The starting design was a 66-residue minibinder of two helices, and it could not be placed reliably on its target, a YecA family protein from Gammaproteobacteria. All structures and binding effects described here were computed, not measured.

Target sequence: MSELPDYEEITRCLGAGVGPEAAAEAHGTLCGLLCAAADDLPGAWIHNTLADAQENPRQLPVNARRTLEALYERSLTSLEGQQMSFAPLLPDDRSALPKRTSALAGWCQGFLYGLAVRGLREFSELDGEIREFLEDMVEISRAELEVEELPSEADETAYAELVEYVRVGVQLMYETVNRGRAVSQSDLIH

Starting binder sequence: MSKSERIDKIVDEFVEKYDKLKKKIRKIRKDIINEDDEEKIKELKEERQDLRSDFFMEFLDELDKQ

Every change was made in the binder and judged against the current lead, initially the starting design.

## Variant 1

In this model, D8Q + F59T + L63N appeared to leave the binder worse at binding the target. The changes removed a charge from helix 1 and made two hydrophobic positions on helix 2 polar. Neither design docked convincingly, so contacts could not explain the decline.

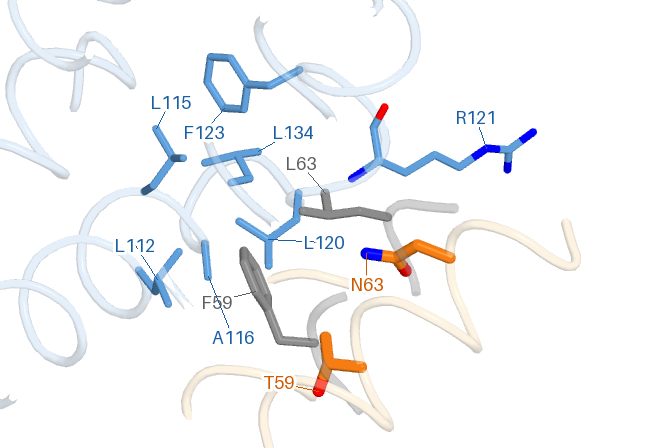
L63N and F59T near target L112, L120 and F123, with old side chains in gray, new ones in orange and target residues in blue. In every panel, a dashed line is a polar contact in that particular model; a bond that most other predictions lack is treated as absent in the text.

## Variant 2

The predicted effect of R48K + M57Q was neutral for binding. On helix 2, one positive side chain replaced another and a methionine became polar. The placement stayed uncertain, and the starting design remained the current lead.

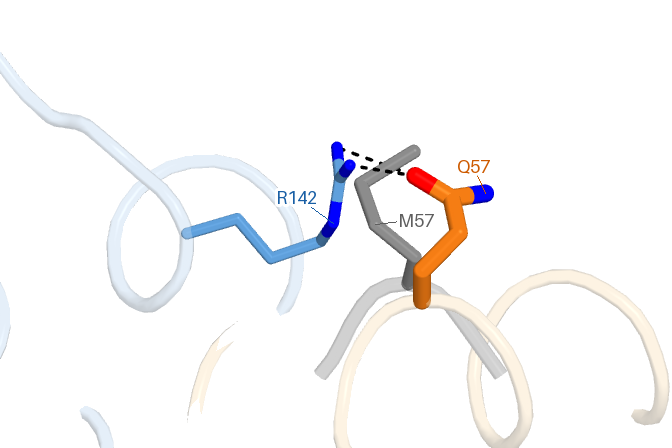
M57Q near target R142, with the old binder laid onto the new pose.

## Variant 3

I'd call K45E + Q66Y neutral for predicted binding. Neither the reversed charge on helix 2 nor the aromatic ring at the chain's end made lasting contact with the target, and neither was kept.

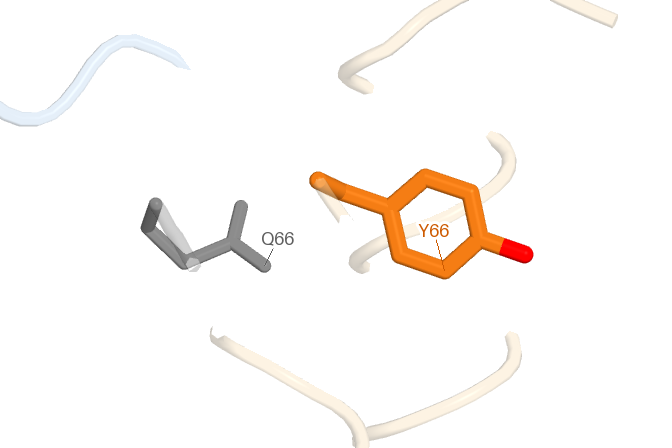
Q66Y, with the old binder laid onto the new pose and no target residue close enough to draw.

## Variant 4

F56I + L60V + L63E appeared to weaken modelled binding. Two hydrophobic side chains on helix 2 shrank and a third became acidic. With no dependable pose before or after, the cause stayed unclear.

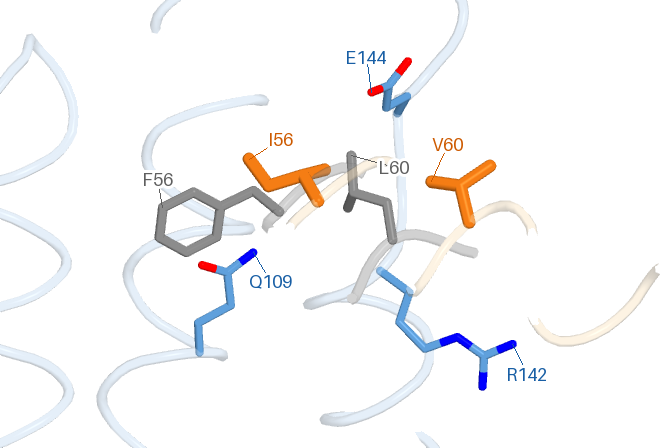
F56I and L60V near target Q109, R142 and E144, with the old binder laid onto the new pose.

## Variant 5

For Y18F + L63V + D64N, the computed effect on binding was neutral. These modest changes removed a hydroxyl from helix 1, and a little bulk and a charge from helix 2. The binder still found no definite position, and the starting design stood.

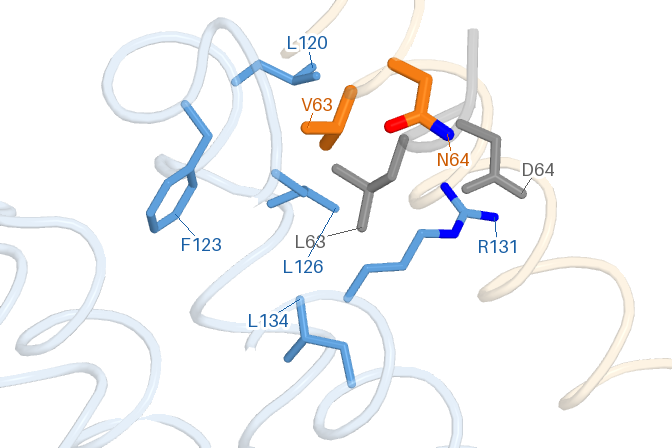
L63V and D64N near target L120, F123 and R131.

## Variant 6

I'd call Y18L + F56E a big winner for predicted binding. The binder now had a defined pose. On helix 1, L18 rested against target Y113. On helix 2, E56 lay against target V138 and R142, forming a salt bridge with the arginine and a hydrogen bond to target S141.

Leucine suits an aromatic surface and glutamate complements arginine, so either change could have helped. Both were carried forward in the current lead.

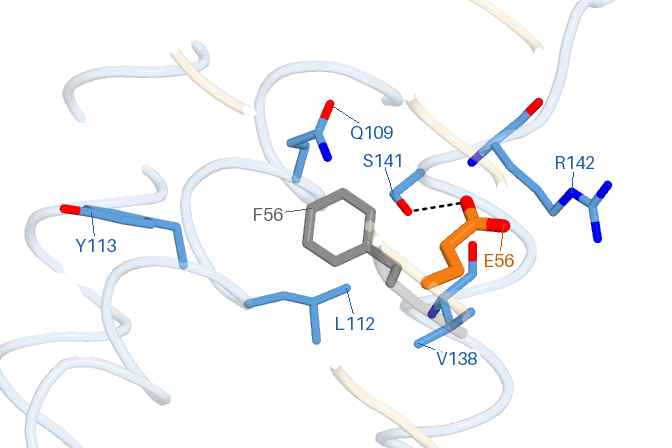
F56E among target residues including V138, S141 and R142.

## Variant 7

In this model, R52F + E56M + L60F appeared to make a worse binder. All three lay on helix 2, and the binder adopted a different pose. R52 had only grazed the target, whereas F52 met target L112 and Y113. F60 left target V138 for R131, L134 and E135, hydrogen-bonding to the R131 backbone.

M56 touched target F123 and V138 but gave up the glutamate's links to S141 and R142. Those links may have helped to orient this particular design, which stayed the current lead.

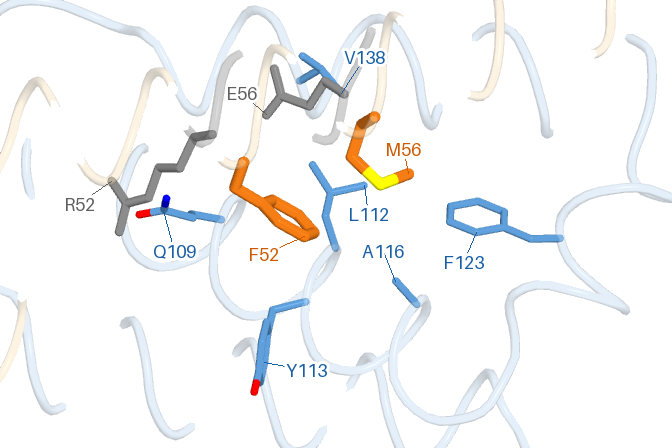
R52F and E56M near target L112, Y113, F123 and V138, with the old binder laid onto the new pose.

## Variant 8

The predicted effect of K22M + R52F + L60F was favorable for binding. On helix 1, M22 surrendered the lysine's salt bridge to target D52 but lay against target E25, Q109 and Y113. F52 settled against target Q109 and R142, while F60 kept the leucine's contact with target V138 and added R131 and E135. Binder E56 lost its hydrogen bond to target S141 but retained its salt bridge.

The same two phenylalanines had appeared in variant 7, so their company evidently mattered: here, M22 and E56. Broader nonpolar contact plausibly outweighed the lost polar links, and this became the current lead.

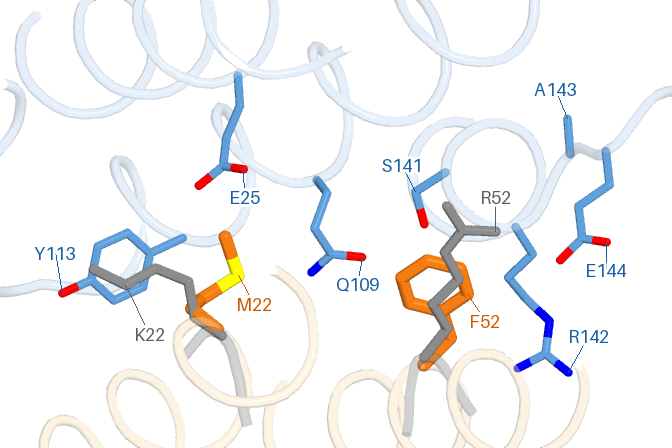
R52F and K22M near target E25, Q109, Y113 and R142.

## Variant 9

I'd call V11L + Q49A + F59Y a loser for predicted binding. On helix 1, L11 made fuller contact with target R118 and G119 than valine had. On helix 2, Y59 kept the ring's contacts with target L112, A116 and L120 and added a hydrogen bond to the L112 backbone.

A49, however, lost the glutamine's hydrogen bonds to target E144 and the R142 backbone. That loss, or placing a hydroxyl in hydrophobic surroundings, could explain the decline.

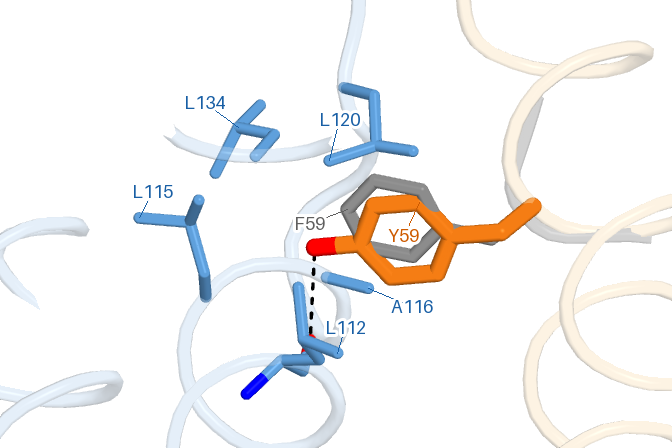
F59Y beside target L112, A116 and L120.

## Variant 10

F52E + F55L + L63Y appeared to leave the binder far worse at binding the modelled target. Along helix 2, F55 had covered target Q109, L112 and Y113, but leucine only brushed Q109. E52 traded ring contact with Q109 for a hydrogen bond. Y63 bonded to the target F123 backbone but lost the leucine's contacts with L120 and S124.

New hydrogen bonds apparently could not repay the lost packing, although no single change could be blamed.

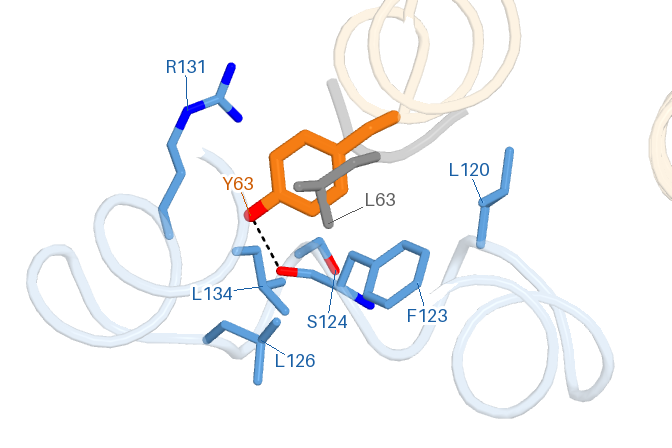
L63Y near target L120, F123, S124 and R131.

## Variant 11

For K17N + E38K + F59Y, the computed effect on binding was strongly unfavorable. Binder positions 17 and 38, one on each helix, stayed clear of the target. Y59 again bonded to the target L112 backbone but lost contact with A116, and binder F55 parted from target Y113.

Both variants carrying Y59 had fallen behind, suggesting that its hydroxyl fitted poorly here, though it was never tested alone.

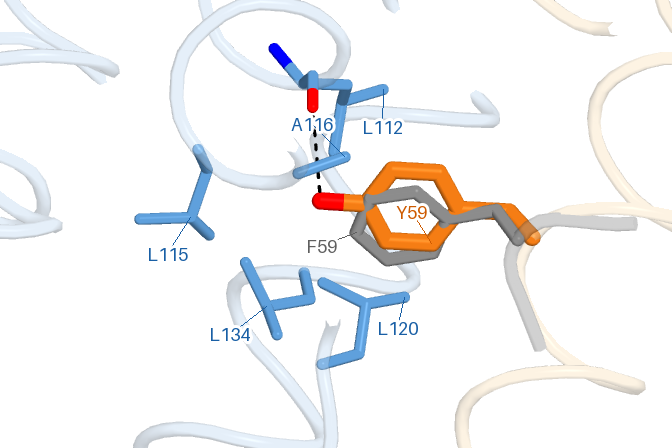
F59Y near target L112, L115, A116 and L120.

## Variant 12

I'd call V15I + R48K + F55V a heavy loser for predicted binding. In the current lead, V15 on helix 1 touched target V117, R48 formed a salt bridge with target E144, and F55 covered target Q109, L112 and Y113. The variant could no longer be placed reliably.

As in variant 10, shrinking F55 accompanied a large decline. Valine also favors helices poorly, but the other two changes may have contributed.

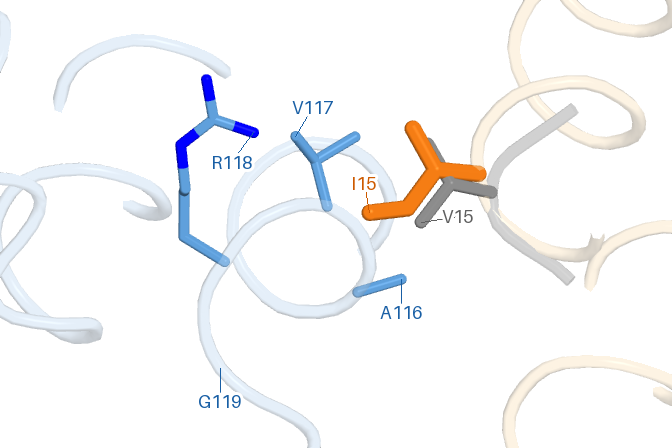
V15I near target A116, V117, R118 and G119.

## Variant 13

In this model, D19I + E38K + E56M appeared to make a better binder. On helix 1, I19 replaced the aspartate's hydrogen bond to target Y113 with nonpolar contact. M56 stayed against target V138 without the salt bridge to R142, and K38 remained away from the interface.

The pose shifted. Binder F14 left target A116, G119 and L120, while binder D8 and D12 formed salt bridges with target R121 and binder V11 rested against it. E56M and E38K had each appeared in a losing variant, so the gain probably depended on I19 or on the combination. All three entered the current lead.

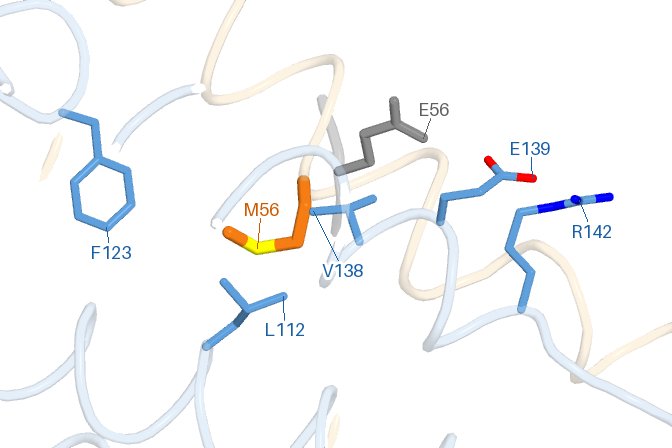
E56M near target F123, V138 and R142.

## Variant 14

The predicted effect of K3V + R29Q was strongly unfavorable for binding. Both lay on helix 1, where position 3 touched nothing steadily. R29 had lain along target E21, formed a salt bridge with E25 and hydrogen-bonded to Q109, whereas glutamine merely skimmed E21. Binder I19 also lost target Y113.

Removing a long, positive side chain from this acidic patch was the likelier cause.

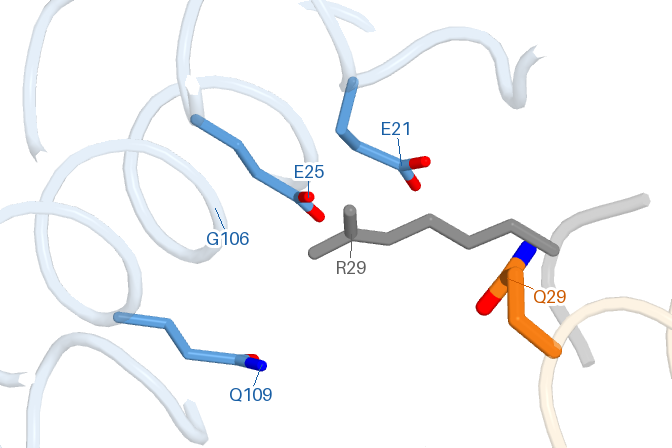
R29Q near target E21, E25 and Q109.

## Variant 15

I'd call F52Y + L63E a clear loser, with far weaker predicted binding. On helix 2, F52 had sat against target Q109, L112 and S141, while L63 only just reached target F123. The variant had no trustworthy pose. The added hydroxyl may have fitted badly, or the new charge may have been unwelcome near F123.

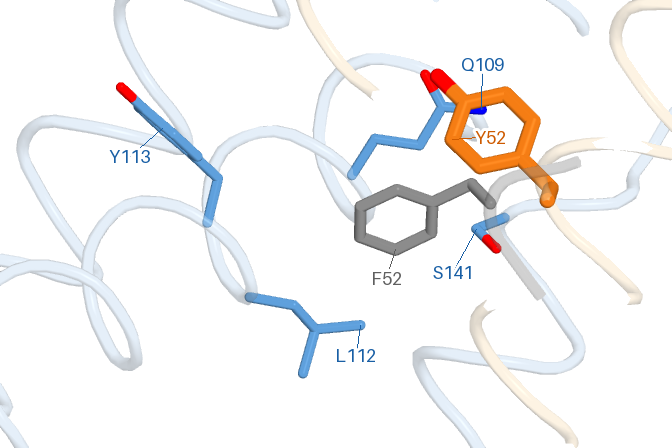
F52Y near target Q109, L112 and S141, with the variant laid onto the earlier design's pose.

## Variant 16

R26N + K45R + F52L appeared to leave modelled binding far weaker. On helix 1, N26 lost the arginine's salt bridges to target E25 and D52. On helix 2, position 45 switched its salt bridge from target E144 to E21, and L52 kept target Q109 and L112 but exchanged S141 for Y113.

The pose shifted, taking binder L18 and I19 off target Y113. The lost R26 bridges were a plausible cause, though not an isolated one.

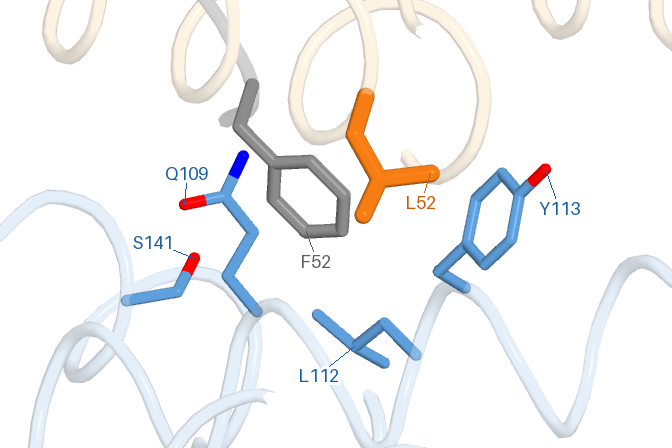
F52L near target Q109, L112, Y113 and S141.

## Variant 17

For I33V + M56Q, the computed effect on binding was strongly unfavorable. I33 on helix 1 had touched target G19, and M56 had rested against target V138. With the first shortened and the second made polar, the binder lost its defined pose. Polarity alone was an incomplete explanation, since glutamate had served at position 56 in earlier leads.

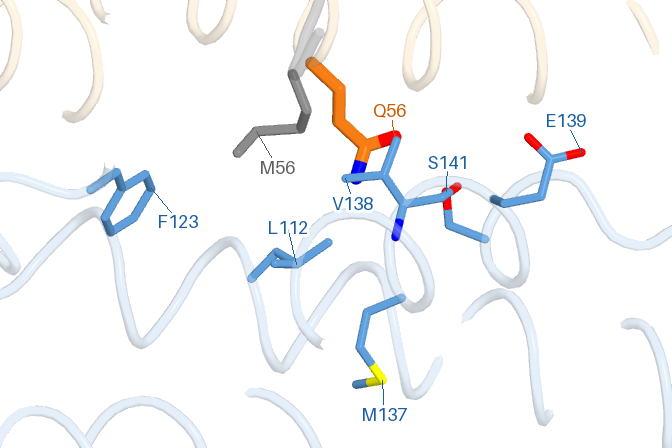
M56Q near target F123, V138 and S141, with the variant laid onto the earlier design's pose.

## The resulting design

Variant 13 was the best overall, with a confidently modelled interface and far better predicted binding than the start. It carried Y18L + D19I + K22M + E38K + R52F + F56M + L60F.

Final binder sequence: MSKSERIDKIVDEFVEKLIKLMKKIRKIRKDIINEDDKEKIKELKEERQDLFSDFMMEFFDELDKQ

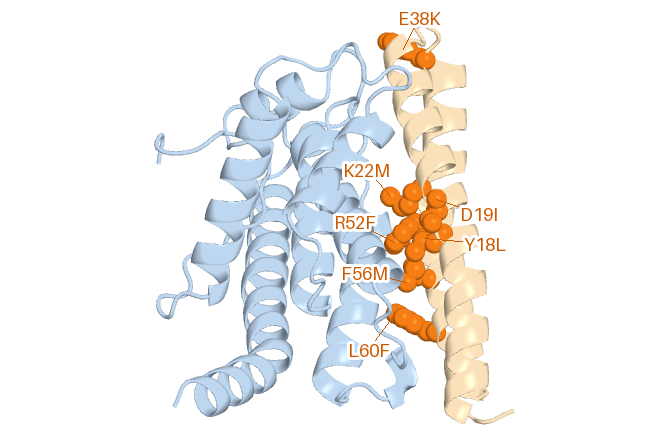
The whole final complex, with the target in pale blue, the binder in pale orange and side chains that differ from the start as orange spheres.

The predictions favor a largely nonpolar center supplied by both helices. Binder L18, I19 and M22 gather around target Y113, with binder V15 against target V117. Binder F52 covers target Q109, L112 and S141, M56 and M57 meet target V138, and F60 spans target F123, E135 and V138. Position 56 accommodated glutamate or methionine, depending on the other changes.

Around this center, the predictions favor complementary charges. Binder R26, R29, K45 and R48 serve the target's acidic E21, E25, D52 and E144. Binder D8 and D12 pair with target R121, D50 with target R142, and D64 with target R131, while binder Q49 hydrogen-bonds to the R142 backbone.

They argue against replacing the binder's R26 or R29 with shorter neutral residues, shrinking F55, substituting F52, or putting tyrosine at position 59. Each was tested only alongside other changes, and the warnings for F55 and F59 come from an earlier pose. In these models, a new hydrogen bond did not make up for losing established packing.